How can a small protein grip a surface where aromatic rings and other nonpolar groups lie among acidic side chains and exposed loop backbone? It has to cover the oily parts while leaving the polar ones with partners or with water. That is the problem posed by this site on a Knr4/Smi1-like domain-containing protein from Betaproteobacteria.

The target sequence: MTSTLHDLQRVRLASGAPVAACRAALDAAAGHVADAIDLLARQSAAASAPDLFDGTDWFTGPPLARSALHAAQQALGFRFPAAYAELLLMTRNGGSVRRPCFAVDRPTSWATDHIAITGIRGIGGKHGIDIATEHAIHADWGYPSWGFVFAETPTAGHTVVMFDYRACGPEGEPGVVWVDTYGDEPEVIALAPDFTAFLAGLRDADTFGGRA

The starting design, a 93-residue minibinder: MKFLDLRDPKIKEEVKEEVEKILKEKGLEIEFEFDAAKKNADVIVKVKKPVDLFEYGSRIVEIKGKKAKMIYGITYLPEDNEVLVNVKVKELD

This is the structural model for those sequences.
Amino acid sequence: MTSTLHDLQRVRLASGAPVAACRAALDAAAGHVADAIDLLARQSAAASAPDLFDGTDWFTGPPLARSALHAAQQALGFRFPAAYAELLLMTRNGGSVRRPCFAVDRPTSWATDHIAITGIRGIGGKHGIDIATEHAIHADWGYPSWGFVFAETPTAGHTVVMFDYRACGPEGEPGVVWVDTYGDEPEVIALAPDFTAFLAGLRDADTFGGRA
Amino acid sequence: MKFLDLRDPKIKEEVKEEVEKILKEKGLEIEFEFDAAKKNADVIVKVKKPVDLFEYGSRIVEIKGKKAKMIYGITYLPEDNEVLVNVKVKELD
């Protein structure tokens, strides 16, 4: 908490939001008044959030300021896919998904014909990317360095879903891969050509339940 | 750095003791299934209520008299009302 009473009042007058919300927005914006005002306006607009998330806030980080997203890109060394950044800024800073399964055309360590995710990671919060520790987690778990983990799976770290920047470079539009670290070397399976296609491919578990 | 083989009975026993400390700190039952493989172990804990557990963690432990880094992931599995812990152990030198 680094906000001043002057800054808090500026945010309150500009946004019309309750004092508690203004304080939270300023904290999320690292004291940047303009970012806090923008964050509060985007929260108000998020009432039409897409049917991606399951409606809980279990896996959702605190509201994401644009400055925090920029800092995360610098720390991770990758430009976020535009659709991923837009989701985090305009809809939700991460969240558990309504349709957790994604078809795969070969057996995986999860299932004979699919994988599952827990949710889409945001920036910060209990379940999201902590830029201070993310590189150490990748090193400890053996996740490839050519991208970053944007979705978690219900495997306690054995498998993850990553953006894959090998073909496009760190400022390009990455594909989406599933990474399995059970073996001596990570196994990588392509899931989708980009983030939008990955989201469009998510299915209910019922699609796979009786057949797997 | 090299992963310890968790199938080794002495290593397995000592790692299981360290896992018990983690479970206790998280307020979980210490009665659990422990399934050890070459590089990791899966630990399954039944819970009576949903819990909000999802994290990556690590700690320095002593295994067979030597310091090692125990790396763990924890997640709640709602379909079975279970907590899954995945543990790996790396030598520090």

All structures and outcomes here are computed, so they are plausible expectations that no measurement has confirmed. Each mutant is made from the incumbent, the best design so far, and compared with it. Substitutions are always in the binder.

What does A37S, which adds a hydroxyl to a binder loop, do?

Result: Computed binding is essentially unchanged. Neither alanine nor serine keeps in contact with the target, so the hydroxyl has no apparent partner there.

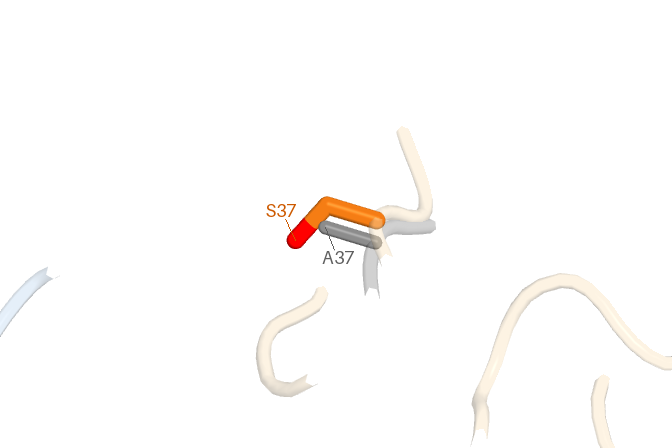
A37S, with no target residue near enough to draw; close-ups show the old side chain in gray, the new one in orange and target residues in blue. Here and below, any dashes link polar atoms that lie close in one sampled model; the text follows the consensus of the predictions, so the two can differ.

What happens when G73S puts a side chain on strand 4?

Result: The mutant comes out behind in the prediction. Glycine only grazes target W141 and A156, whereas serine rests on both and hydrogen-bonds to the A156 backbone. Nearby, however, binder Y56 loses its packing on target E152 and G157, and binder F54 trades target F59 for K126. Even a small side chain may crowd this spot and displace its neighbors.

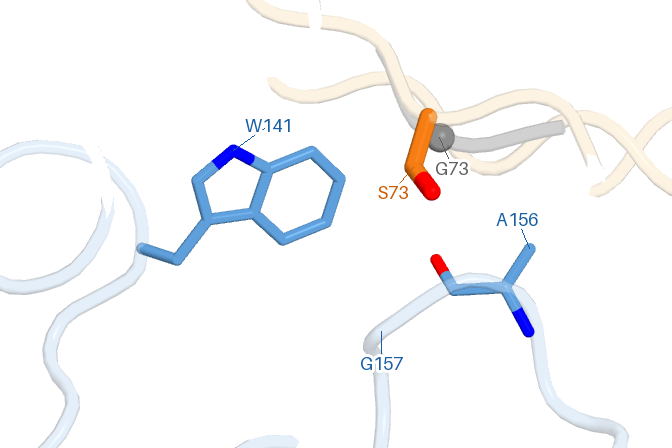
G73S with target W141, A156 and G157.

How does T75I, also on strand 4, fare?

Result: It is level with the incumbent by the score and is not kept. Threonine lies against target P154 and A156, and isoleucine against T118 and A156, apparently an even exchange.

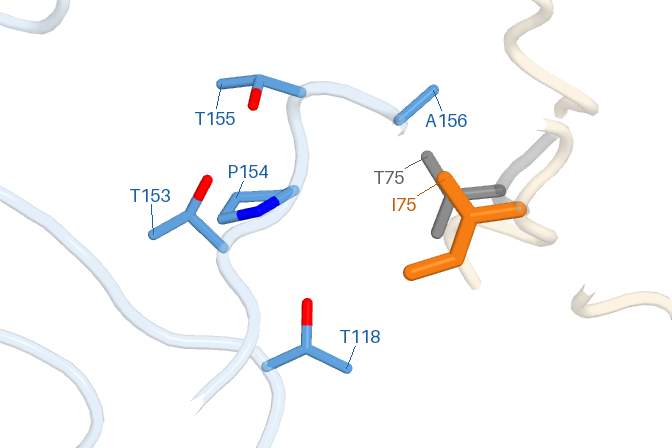
T75I beside target T118, P154 and A156.

And what of leucine there, T75L?

Result: Predicted binding stays about the same. Leucine retains target P154 and A156 and also reaches W58, but the extra nonpolar contact brings no clear benefit.

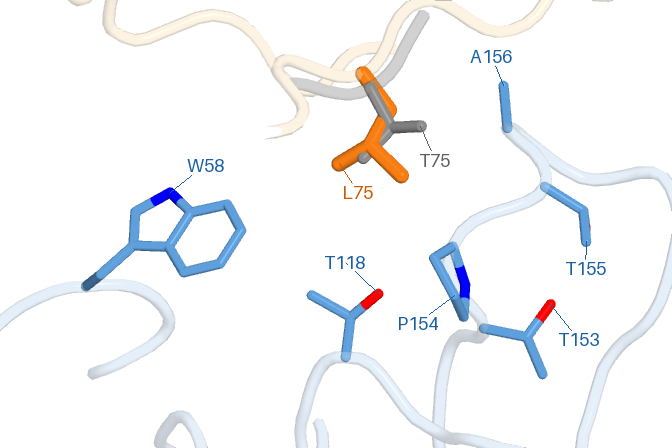
T75L among target W58, T118, P154 and A156.

What follows from I71K, which places a positive charge on strand 4?

Result: Computed binding goes down sharply. Isoleucine sits against target D140 and W141, while the lysine mutant cannot be placed on the target with confidence. A lysine near an aspartate might look attractive, but the likely need is for a branched hydrocarbon beside the tryptophan ring.

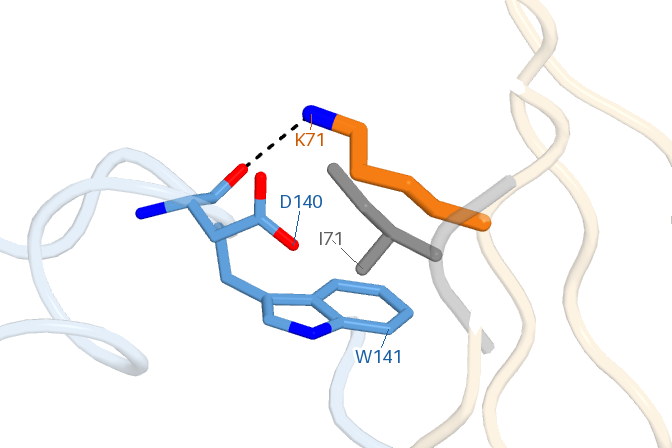
I71K with target D140 and W141.

What do F54N and Y56H do together on strand 3?

Result: The prediction is roughly a tie, and the incumbent stays. N54 keeps the phenylalanine's contacts with target F59 and H127, loses E152 and adds a backbone hydrogen bond with H127. H56 gives up target E152 and G157 but, like tyrosine, touches I137 and W141 and hydrogen-bonds to Y143. These shared contacts may explain why the smaller pair suffices.

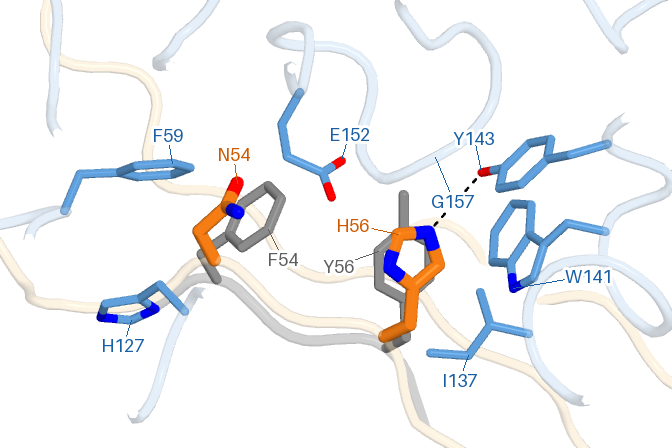
F54N and Y56H with target F59, H127, I137, W141, Y143 and E152.

How does Y72L, on strand 4, compare?

Result: This mutant is expected to be a weaker binder. Both side chains merely brush target W141, so direct contact explains little. The effect may be indirect: the hydrogen bonds from binder D52 to target H127 and from binder Y56 to target E152 both disappear.

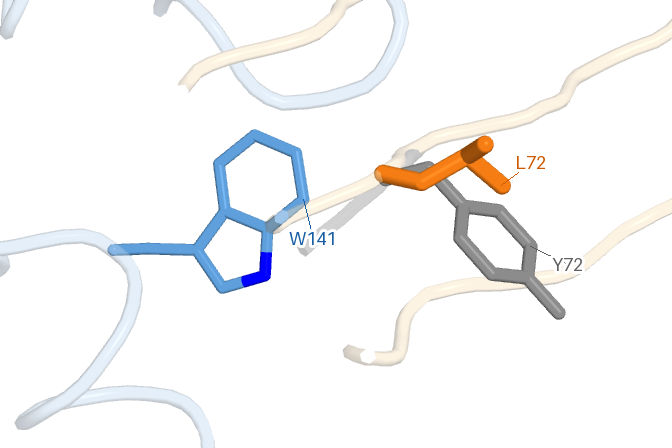
Y72L near target W141.

What is the effect of Y56P on strand 3?

Result: The mutant is far inferior by the score. Tyrosine contacts target I137, W141, E152 and G157 and hydrogen-bonds to Y143 and E152, while proline reaches only I137. Proline also lacks the backbone NH that pairs strands, and a distorted sheet could explain losses elsewhere, such as the hydrogen bond from binder D42 to target H158.

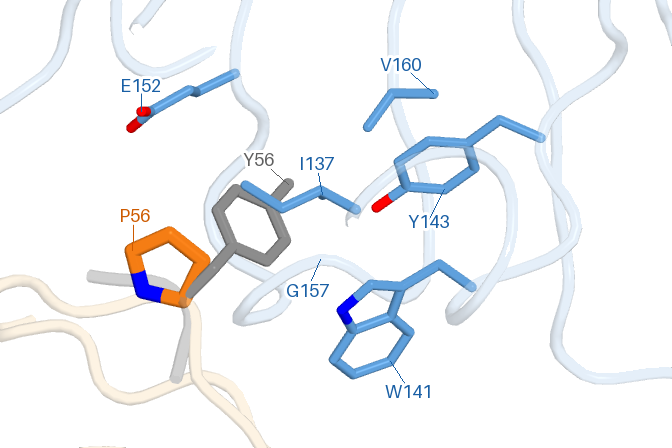
Y56P with target I137, W141, Y143 and E152.

What does L84H do on strand 5?

Result: Computed binding goes down. Leucine nestles against target T155 and A156, but histidine finds no lasting contact, and binder Y56 loses its hydrogen bond to target Y143. A flat, polar ring probably fits this stretch of loop less well than an aliphatic chain.

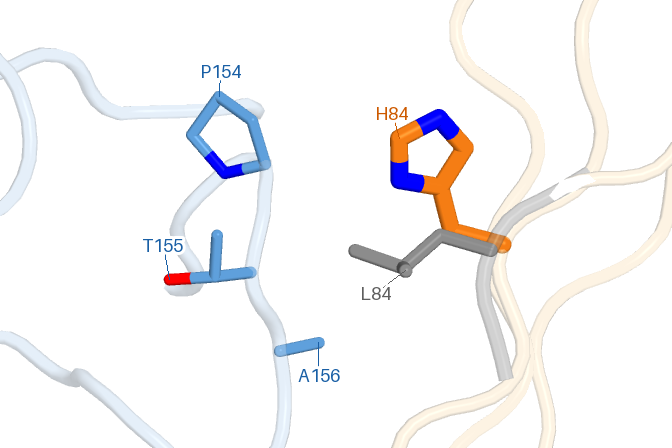
L84H beside target P154, T155 and A156.

How does the pairing of L53Y on strand 3 with Y72M on strand 4 turn out?

Result: It falls behind the incumbent in the prediction. Y53 just reaches target W58, where leucine has no stable contact, and M72 skims target W141 as tyrosine does. Meanwhile binder D52 loses its hydrogen bonds to target K126 and H127. The outcome echoes Y72L, although neither substitution can be blamed alone.

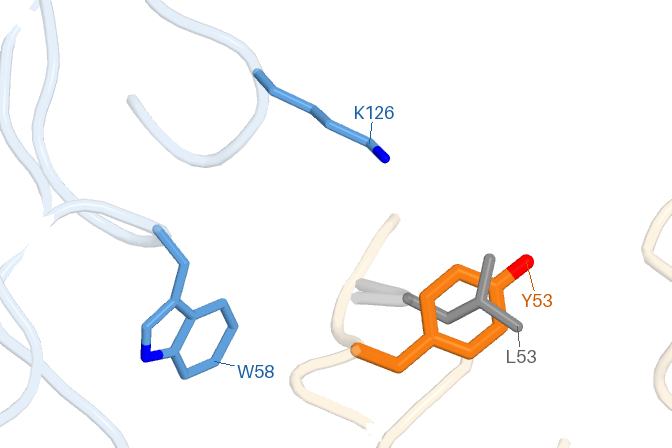
L53Y with target W58 and K126.

What happens when E29G removes a charge from a binder loop?

Result: Computed binding holds about steady. Neither residue engages the target. Binder D42 loses its hydrogen bond to target H158 and binder T75 leaves target P154, which suggests that these contacts are dispensable.

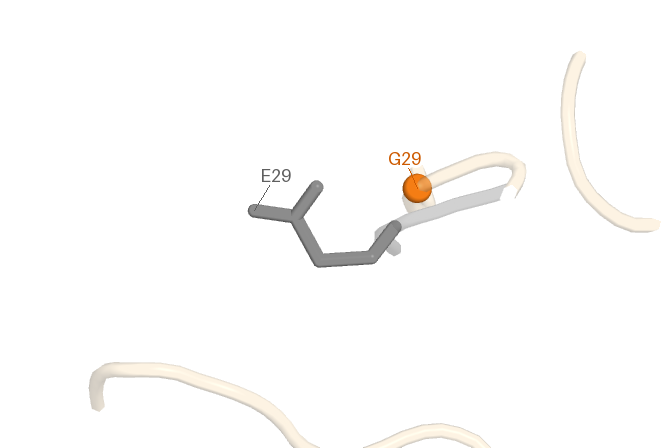
E29G, with no target residue close enough to show.

What comes of Y56K on strand 3 together with Y76F on strand 4?

Result: The mutant is expected to be a stronger binder and becomes the incumbent, so both substitutions carry forward. Lysine gives up tyrosine's packing on target I137 and G157, but still lies against W141 and hydrogen-bonds to Y143, and it forms a salt bridge with E152. Its hydrocarbon stem and charged tip plausibly suit an aromatic patch with an acid beside it. Binder F54 also gains target W58 and T118. Position 76 has no persistent target contact before or after, yet a contribution from Y76F cannot be excluded.

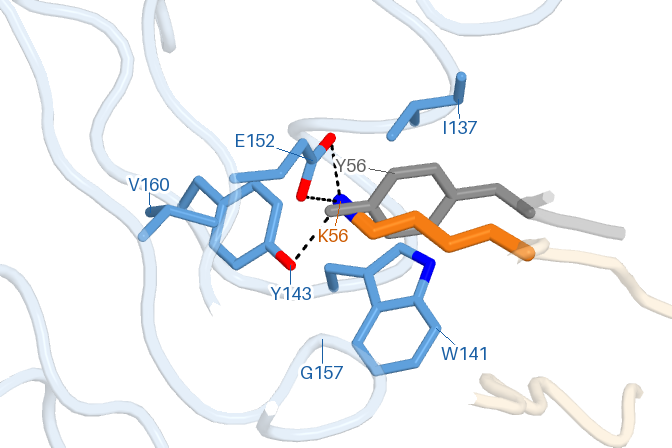
Y56K with target I137, W141, Y143 and E152.

What does K88R, one basic residue for another on strand 5, do?

Result: Computed binding goes up, and K88R joins the incumbent. Lysine simply leans on target W141. Arginine contacts both W141 and T181, hydrogen-bonding to the backbone of each and to the T181 side chain. The likely advantage is its guanidinium group, which can donate hydrogen bonds in several directions. Binder N40 and D42 also shift from target H158 toward Y182.

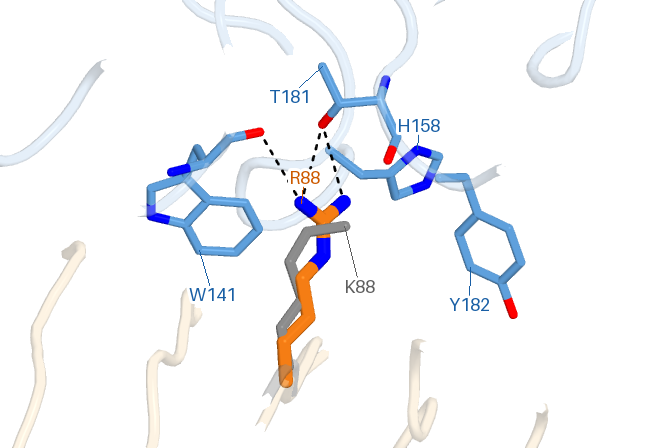
K88R among target W141, H158, T181 and Y182.

How do M70L and T75I, both on strand 4, fare?

Result: The score hardly distinguishes this mutant from the incumbent, which stays. Position 70 makes no regular target contact with either side chain, and I75 covers the same target P154 and A156 as threonine.

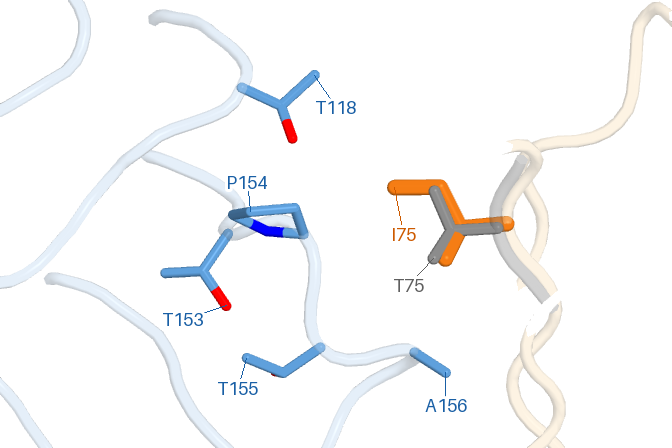
T75I with target T118, P154 and A156.

What follows from N40L on strand 2 combined with K56N on strand 3?

Result: The pair comes out far behind in the prediction. L40 settles on target H158 and T181, losing asparagine's hydrogen bond to the Y182 backbone. N56 scarcely reaches target W141 and loses both the Y143 hydrogen bond and the E152 salt bridge. Asparagine is probably too short for that position, but the two substitutions' effects cannot be separated.

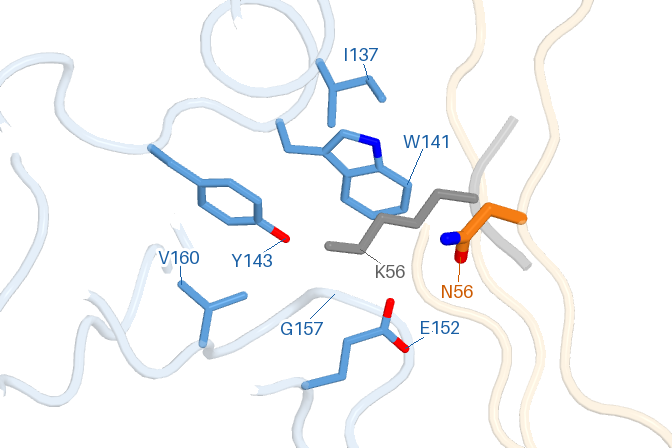
K56N with target W141, Y143 and E152.

What does T75I do alone in the present incumbent?

Result: Predicted binding is much the same, so threonine remains. Isoleucine keeps target A156 but not P154. Elsewhere binder F76 gains target W58 as binder F54 loses it, among shifts that seem to cancel.

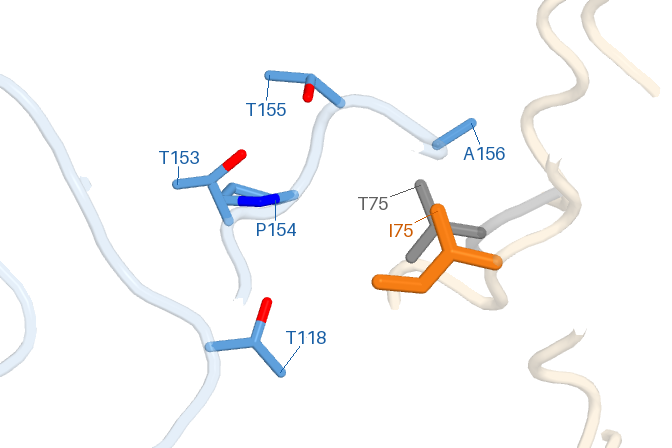
T75I near target T153, P154, T155 and A156.

And what if T75I is combined with F54Q on strand 3?

Result: The mutant draws about even in the prediction and is not adopted. Glutamine retains packing on target F59 and E152, loses W58, and meets T118 and H127 through hydrogen bonds in place of packing. I75 exchanges target P154 for T118. As with F54N, polar contacts may compensate for the missing ring.

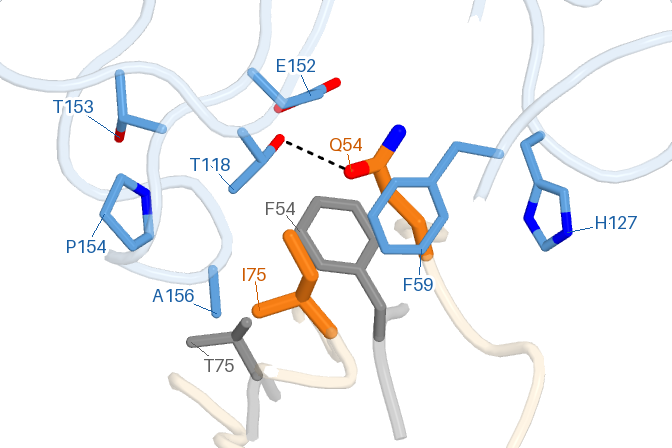
F54Q and T75I with target F59, T118, H127, E152 and A156.

The best design overall carries Y56K, Y76F and K88R. It is far superior to the start by the score, and its interface is modelled with confidence.

Its sequence: MKFLDLRDPKIKEEVKEEVEKILKEKGLEIEFEFDAAKKNADVIVKVKKPVDLFEKGSRIVEIKGKKAKMIYGITFLPEDNEVLVNVRVKELD

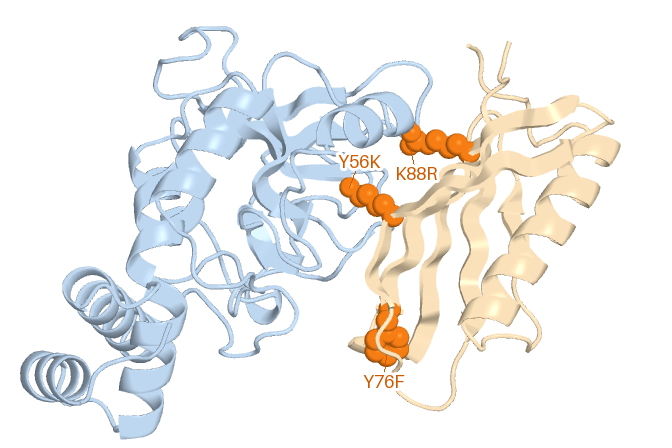
The final complex, with the target in pale blue, the binder in pale orange and the side chains changed by Y56K, Y76F and K88R as orange spheres.

The predictions favor a binder that surrounds target W141 while satisfying the polar groups around it. Binder position 56 calls for a side chain that reaches W141 and hydrogen-bonds to target Y143. Tyrosine, histidine and lysine all do so, and lysine, favored in company with Y76F, adds a salt bridge to target E152. At binder position 88, arginine is preferred, apparently for its hydrogen bonds to target W141 and T181. Aliphatic residues suit binder positions 71 and 84, glycine suits 73, and tyrosine is best left at 72. Around this center, binder K38, D52 and K69 pair with target D184, K126 and D140 respectively, and binder E79 and D80 with target R211, though none of these pairings is tested by substitution.

Binder position 75 accepts threonine, isoleucine or leucine, and 54 tolerates an amide in the combinations tried. The predictions argue against lysine at 71, proline at 56, histidine at 84 and even serine's small bulk at 73, and against giving up the polar contacts of 40 and 56 together.